# Editing a nanobody against a DUF2533 family protein

Target, a DUF2533 family protein from Ammoniphilus: MSVHHEISKKVNQTVSLVESYKNLDRKREQEISKVLEKAKNGEEYSVEAINKVTEEINQFALKHHLPTRKRVTKQMVLDLVSQN

Starting nanobody: QVQLQESGGGLVQAGGSLRLSCAASGSISSFDGMGWYRQAPGKQRELVAHSTRGGSTEYADSVKGRFTISRDNAKNTVYLQMNSLKPEDTAVYYCNAEVPRPRDFGYMYWGQGTQVTVSS

Folding the sequences together gives this model.
């Protein structure tokens, strides 16, 4: 196996890691958007789906030395919506 | 992007002191908070000390009275003064910054870590 094959393999692994992190982040953003819409409309909502993805992101991020996310509380949602 | 660089770790005898520094690439007065975490081999990363933008502090029970977090906004640096060190304090110490984001709950950035080893 050549040095060029080893470098290409490492580059592909890095790209896959970045894509996985971005996909998890996108999933979390979708859950946040759903909750923010419900909160703005005065509808019932839960933060459980957001926090399930938050835990997945954080386990991945700590393993790979990437930024982590805060767990979300209902009070944090109310605070964010009321800032507008 | 926020970059954090820790320094000041090393080997020290039990009962000794160390002062850790964490230099940030951004203005720390704009962060929601900064803090120190530590991780020993095979353990989860745990909070040691945290300081909010408003000046409130929080400490792990195991370090209360021995460790002090402080900030120098002009130097964009946060410090951890560690006194009366014990072998149980041996770990990699990580600086952490809580950075606000619009229409989101903010991000937590981490430094690379600095090793603290306390010998008996």
């Amino acid at each position: 196996m050549s040095v060029h094959h080893e470098i290409s393999k490492k580059v592909n692994q890095t790209v896959s890691l970045v894509e996985s992190y971005k996909n998890l982040d996108r999933k979390r953003e979708q859950e946040i958007s759903k909750v923010l819409e419900k909160a703005k409309n005065g509808e019932e909502y839960s933060v459980e789906a957001i926090n399930k993805v938050t835990e997945e992101i954080n386990q991945f991020a700590l393993k790979h030395h990437l930024p982590t996310r805060k767990r979300v509380t209902k009070q944090m949602v109310l605070d964010l919506v009321s800032q507008n | 992007q926020v970059q954090l660089q820790e320094s000041g770790g090393g080997l020290v005898q039990a009962g000794g002191s160390l002062r850790l520094s964490c230099a940030a690439s951004g203005s720390i007065s704009s962060f929601d908070g900064m803090g120190w975490y530590r991780q020993a081999p095979g353990k989860q990363r745990e909070l040691v000390a945290h300081s909010t933008r408003g000046g409130s502090t929080e400490y792990a029970d195991s370090v209360k009275g021995r460790f002090t977090i402080s900030r120098d906004n002009a130097k964009n640096t946060v410090y951890l003064q560690m006194n009366s060190l014990k072998p149980e304090d041996t770990a990699v110490y990580y600086c952490n910054a809580e950075v606000p984001r619009p229409r989101d709950f903010g991000y937590m950035y981490w430094g690379q870590g600095t090793q603290v080893t306390v010998s008996s």

The site combines target helices, carrying R28, E29, I32, L36, M76, V77 and L80, with a target loop that includes P67, T68, R69, K70 and V72. The binder meets it mainly through CDR3, helped by framework residues W110 and Q112. Numbering is sequential along each chain.

Every structure and binding change here is a model's prediction, not a measurement. Each mutant is made from the running best, initially the starting nanobody, and compared with it. Edits lie in CDR3 unless noted.

## 1. F105L

What happens when leucine replaces phenylalanine at position 105?

Result: The predicted effect is strongly negative, and the edit is dropped. Binder F105 rests in a hydrophobic patch formed by target I32, V72, M76, V77 and L80. With leucine, the model cannot place the binder reliably. Leucine is also nonpolar, so the patch probably needs the size or flat shape of the ring.

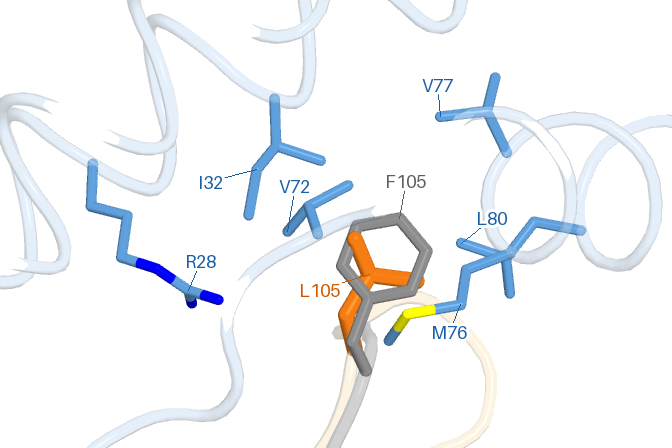
F105L with target R28, I32, V72, M76, V77 and L80, showing the old side chain in gray, the new one in orange and target residues in blue. Throughout, dashed lines are the polar contacts of just the one model drawn; the description keeps to bonds found in a majority of the models.

## 2. Y107N

How does asparagine compare with tyrosine at position 107?

Result: This mutant is far less likely to bind, by the model, and is set aside. Binder Y107 lies against target R69, and an aromatic ring suits the flat, charged end of an arginine. Short, polar asparagine offers no such surface, which may be why the mutant's placement is uncertain.

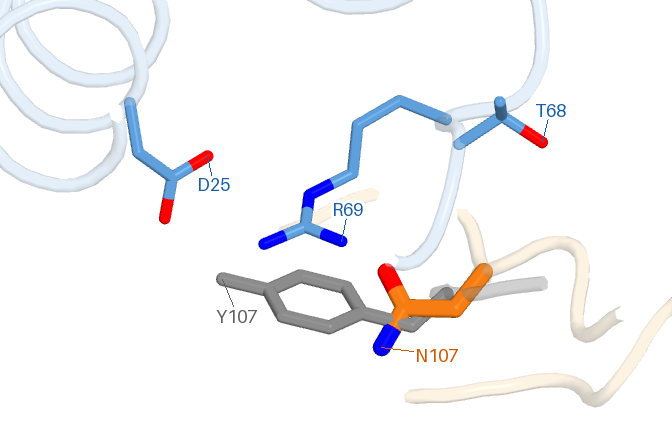
Y107N with target D25, T68 and R69.

## 3. P100Y

What does exchanging proline 100 for tyrosine do?

Result: The edit is predicted to boost binding, and the mutant becomes the running best. The proline has no consistent contact, and the tyrosine only grazes target L80.

More changes nearby. Binder D104 moves its salt bridge from target R28 to R69 and gains a backbone hydrogen bond to R28, while binder G106 gains one to R69. Binder R103 leaves the like-charged target K40, and F105 loses contact with target V77. Removing the rigid proline may let CDR3 settle differently.

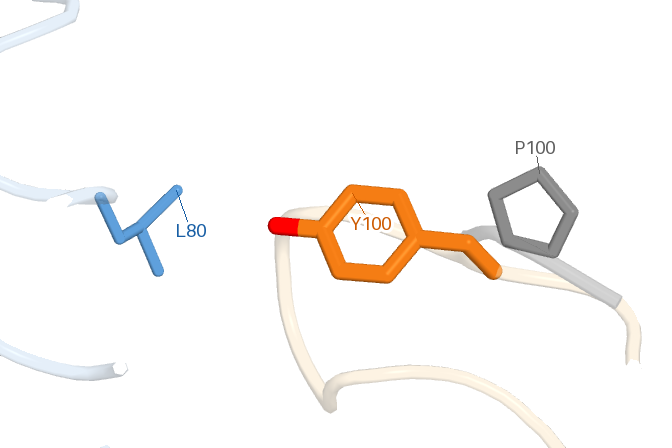
P100Y with target L80.

## 4. G106D

How does the design respond to aspartate in place of glycine 106?

Result: Predicted affinity decreases sharply, so glycine stays. Binder G106 makes a backbone hydrogen bond to target R69, whereas the mutant has no dependable docking arrangement. An acid looks suitable near target R69 and K70, but this short one may disturb the local backbone. The contacts do not settle the cause.

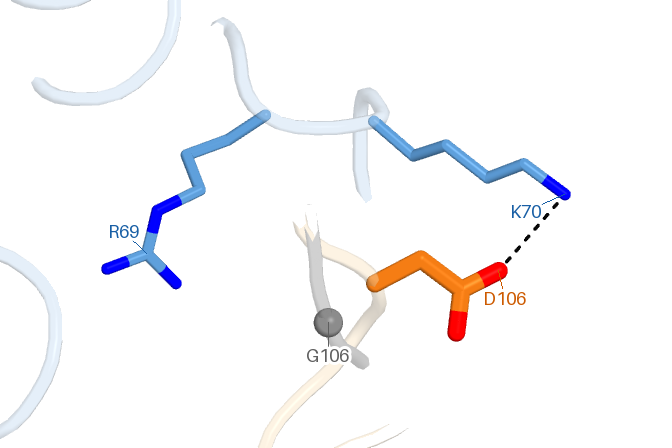
G106D with target R69 and K70.

## 5. P102V

What follows from putting valine at position 102?

Result: The mutant ranks about the same and is not kept. Binder P102 only brushes target L80, and valine makes fuller contact. The two nonpolar side chains are compatible, but their meeting brings no evident gain.

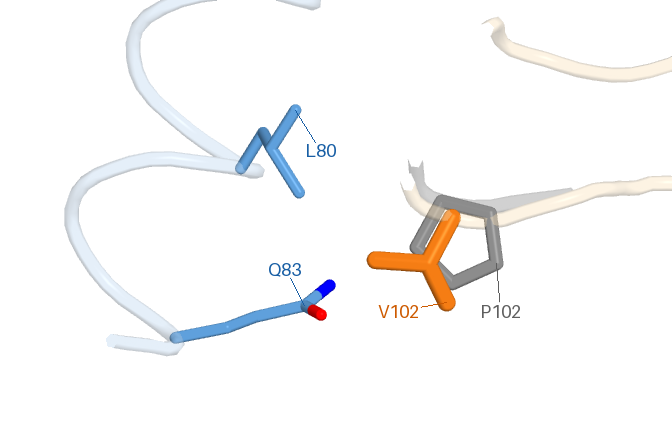
P102V with target L80 and Q83.

## 6. R103K

How does lysine compare with arginine at position 103?

Result: The predicted effect is neutral, and arginine stays. Binder R103 lightly touches target E29, I32 and L36. Lysine keeps the positive charge and the first two of these marginal contacts, so little changes.

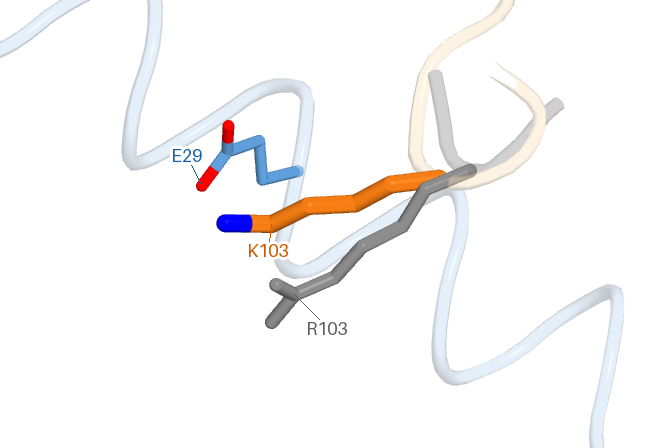
R103K with target E29.

## 7. R103Y

What if position 103 becomes tyrosine?

Result: Predicted affinity holds steady, and the running best stands. The ring lies against target L80, replacing the arginine's faint contacts with target E29, I32 and L36. Positive charge seems dispensable here.

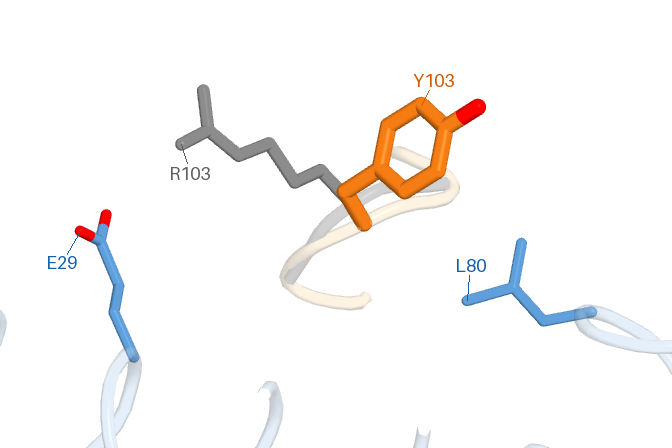
R103Y with target E29 and L80.

## 8. P102K

What does lysine do at position 102?

Result: The mutant is about as likely to bind, by the model, and is not adopted. Lysine leans on target L80, which proline only skims, presumably using its hydrocarbon stem. Tolerance of a charge suggests an exposed position.

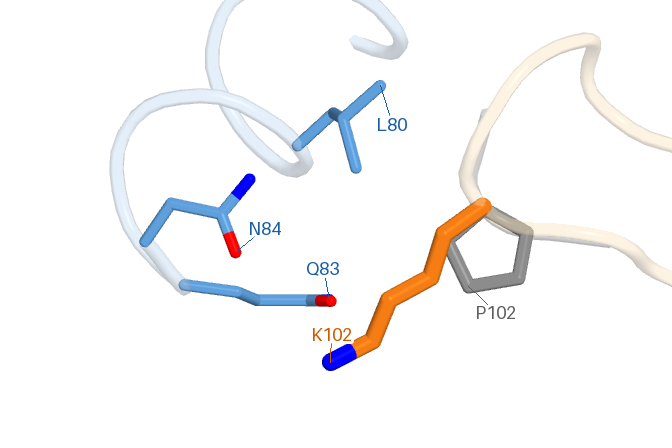
P102K with target L80, Q83 and N84.

## 9. P102F

How does phenylalanine fare at position 102?

Result: The ranking is again essentially unchanged, so proline remains. The ring reaches both L80 and N84 of the target. Branched, charged and aromatic side chains all add contact here without benefit, suggesting that this edge contributes little.

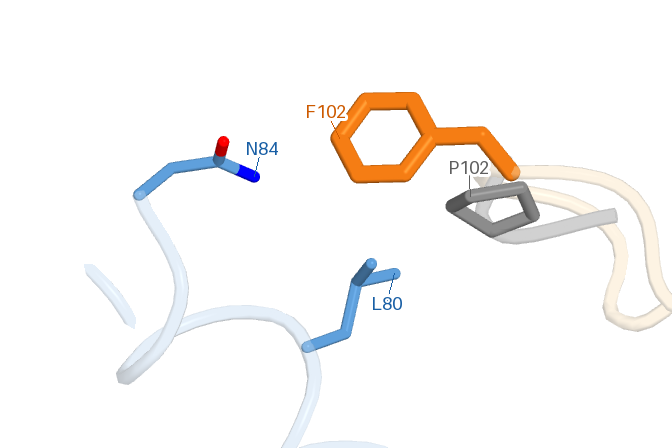
P102F with target L80 and N84.

## 10. G33A+R101V+D104N

What is the joint effect of alanine at 33 in CDR1, valine at 101 and asparagine at 104?

Result: Predicted affinity increases, and all three edits enter the running best. Binder position 33 has no consistent target contact before or after. R101V removes a positive charge near target R69, plausibly easing repulsion. D104N gives up the salt bridge to R69 but keeps the backbone hydrogen bond to target R28. The neutral amide also touches and hydrogen-bonds to target E29, which an acid would tend to repel.

Elsewhere, binder F105 regains target V77, G106 and Y107 lose hydrogen bonds to target R69, and Y107 loses contact with target P67. No edit can be credited individually.

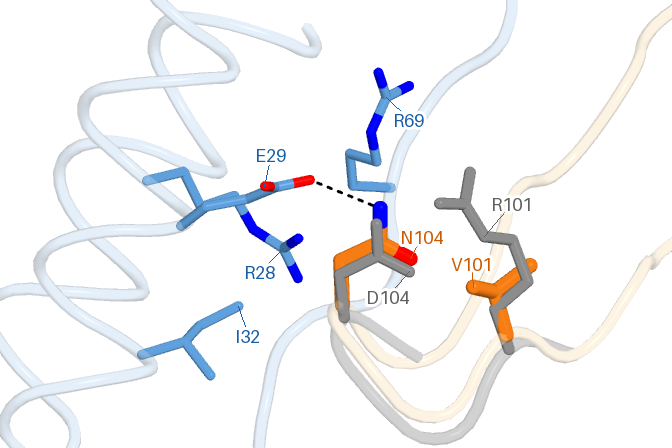
D104N and R101V with target R28, E29, I32 and R69.

## 11. Y107L

What happens with leucine at position 107?

Result: The mutant ranks worse and is discarded. Leucine still lies against target R69. Binder N104 gains a hydrogen bond to target R28 but fits less closely against E29, and binder R103 loses a salt bridge to E29. With both leucine and asparagine falling short, the ring of Y107 seems the better partner for R69.

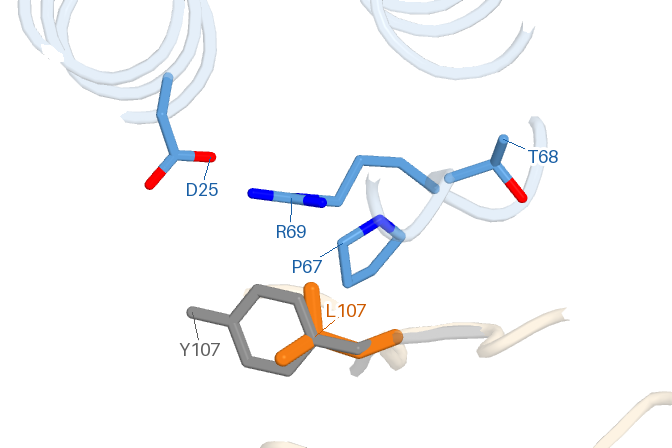
Y107L with target D25, P67, T68 and R69.

## 12. R103K

What does lysine at 103 do in the current background?

Result: Predicted binding is about level, and the edit is not kept. Here binder R103 has a salt bridge with target E29, while lysine merely rests against it. That ion pair apparently adds little.

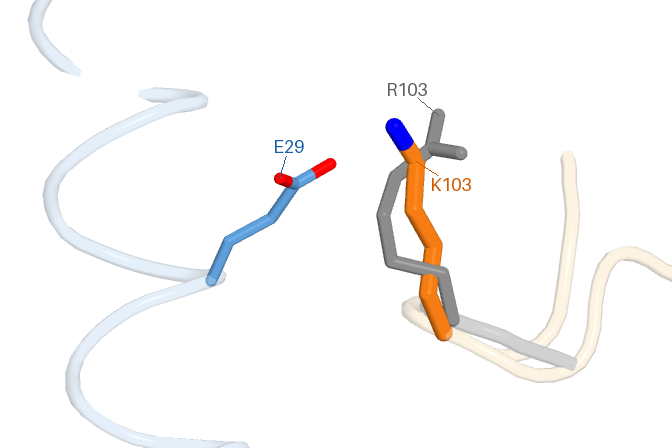
R103K with target E29.

## 13. N104S

How does serine compare with asparagine at position 104?

Result: The edit is predicted to diminish binding, so asparagine stays. The backbone hydrogen bond to target R28 survives, but the hydrogen bond and close contact with target E29 disappear, as does binder R103's salt bridge. Serine is probably too short to reach E29.

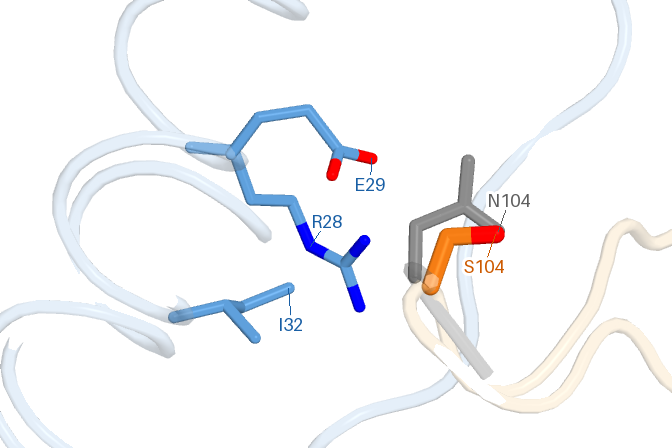
N104S with target R28, E29 and I32.

## 14. G106Q

What comes of replacing glycine 106 with glutamine?

Result: The predicted effect is positive, making this mutant the running best. Glycine only grazes target T68 and R69. Glutamine lies along target K70 and forms a backbone-to-backbone hydrogen bond with it, extending the pairing that binder M108 makes with target T68. This apparently outweighs losing binder R103's salt bridge and N104's hydrogen bond to target E29. Unlike the aspartate tried in an earlier background, glutamine may be long enough to rest on the lysine's stem.

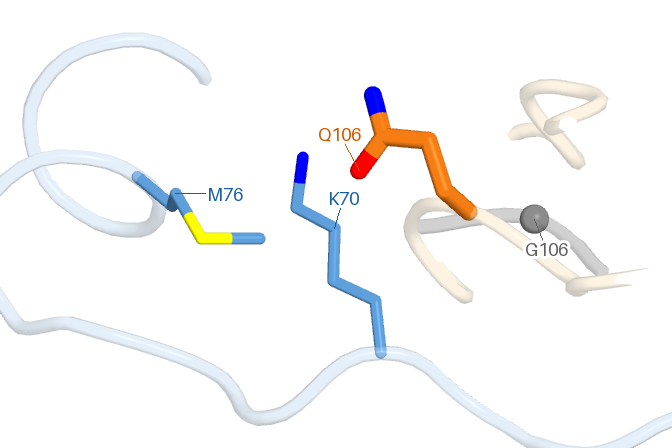
G106Q with target K70 and M76.

## 15. E98A+N104D+Y109N

How do alanine at 98, aspartate at 104 and asparagine at 109 act together?

Result: The mutant ranks far worse, and none of the edits is kept. The model finds no reliable placement. E98A removes the acid that forms a salt bridge with target K70, N104D puts a negative charge beside target E29, and Y109N removes the ring covering target P67. Any could contribute, though earlier designs dock with D104.

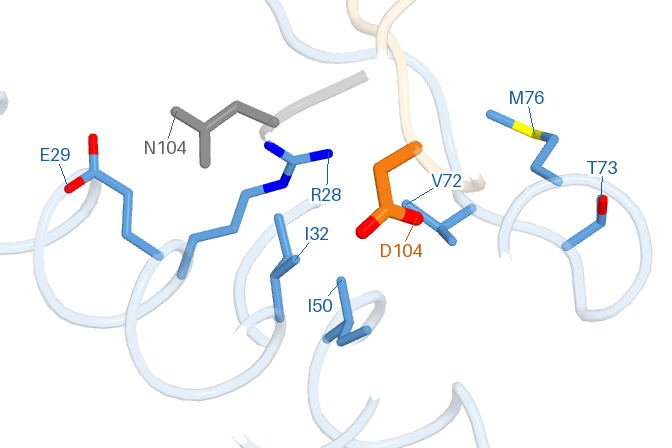
N104D, with the mutant laid onto the earlier design's pose, and target R28, E29, I32, V72 and M76.

## 16. N104S+Q106G+M108D

What is the combined effect of serine at 104, glycine at 106 and aspartate at 108?

Result: Predicted affinity decreases greatly, and the running best stands. Binder S104 loses target E29, and G106 loses the backbone bond and snug fit with target K70. Binder D108 keeps its backbone bond to target T68 but trades methionine's nonpolar contact with K70 for a salt bridge. Binder E98 also sits less closely against K70.

Earlier comparisons already disfavor the first two edits. M108D cannot be judged alone, but its new salt bridge does not rescue the combination.

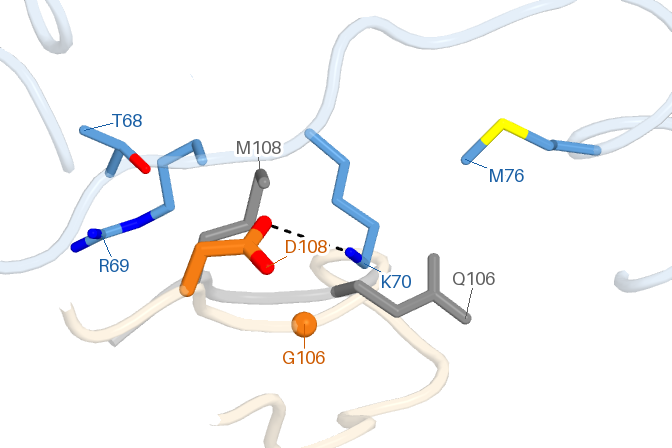
M108D and Q106G with target T68, R69, K70 and M76.

## 17. Y100D+N104G+Y107R

What happens with aspartate at 100, glycine at 104 and arginine at 107?

Result: The combination is predicted to diminish binding greatly and is dropped. Its docking is uncertain. Y100D replaces a ring near the nonpolar target L80 with a charge, N104G removes the side chain that meets target E29, and Y107R sets a positive charge beside target R69. Each is a plausible liability, but their shares are unknown.

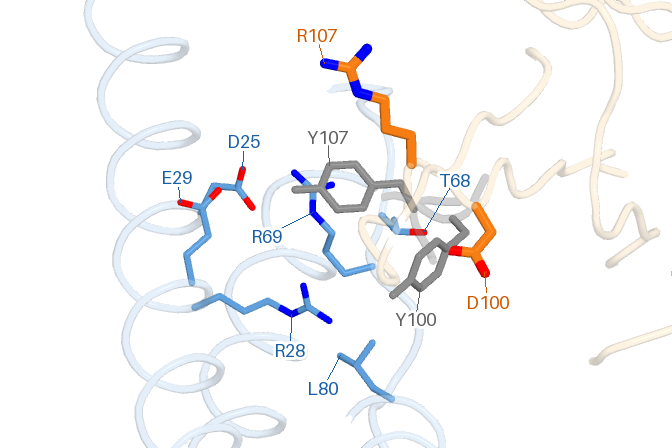
Y107R and Y100D, with the mutant laid onto the earlier design's pose, and target D25, R28, R69 and L80.

## 18. Q106E

How does glutamate compare with glutamine at position 106?

Result: The predicted effect is negligible, and glutamine stays. Glutamate keeps the backbone bond and side-chain contact with target K70 without adding a salt bridge. Since an acid is tolerated here, the earlier setback with aspartate more likely reflects its shorter length or the different background than charge alone.

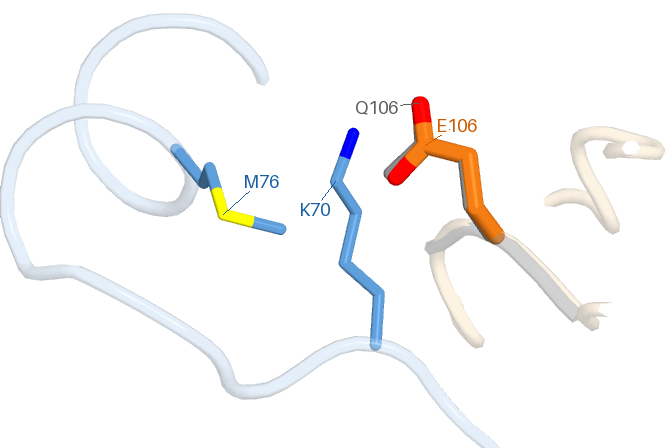
Q106E with target K70 and M76.

## What this target wants from a binder

The best design overall is mutant 14, carrying G33A+P100Y+R101V+D104N+G106Q. It ranks far better than the start, and its interface is predicted with confidence.

Final sequence: QVQLQESGGGLVQAGGSLRLSCAASGSISSFDAMGWYRQAPGKQRELVAHSTRGGSTEYADSVKGRFTISRDNAKNTVYLQMNSLKPEDTAVYYCNAEVYVPRNFQYMYWGQGTQVTVSS

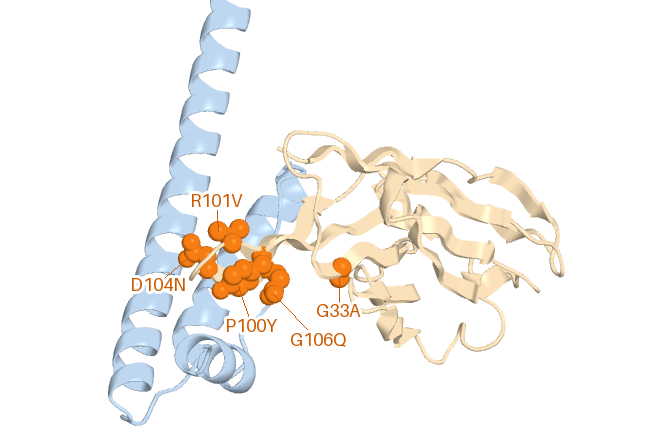
The final complex, with the target in pale blue, the binder in pale orange and side chains that differ from the start as orange spheres.

The predictions favor aromatic rings at two binder positions: F105 in the hydrophobic patch of target I32, V72, M76, V77 and L80, and Y107 against target R69. They also favor close pairing with the target loop, where a long side chain at binder 106, glutamine or glutamate, rests on K70 while the backbones hydrogen-bond. Binder E98, M108, Y109 and W110 complete this surface against target K70, T68 and P67, though none is tested alone.

At binder 104, asparagine is preferred to serine beside target E29. Tyrosine is preferred to proline at 100, perhaps for its effect on loop shape. V101 avoids a like charge near target R69, but it and A33 are supported only as part of a combination. Positions 102 and 103 tolerate every substitution tried.

The predictions argue against smaller, nonaromatic residues at 105 and 107, serine at 104 and aspartate at 106. They also give little reason to pursue extra contact with target L80 from 102 or 103, or to count on a salt bridge to make up for lost fit along the target loop.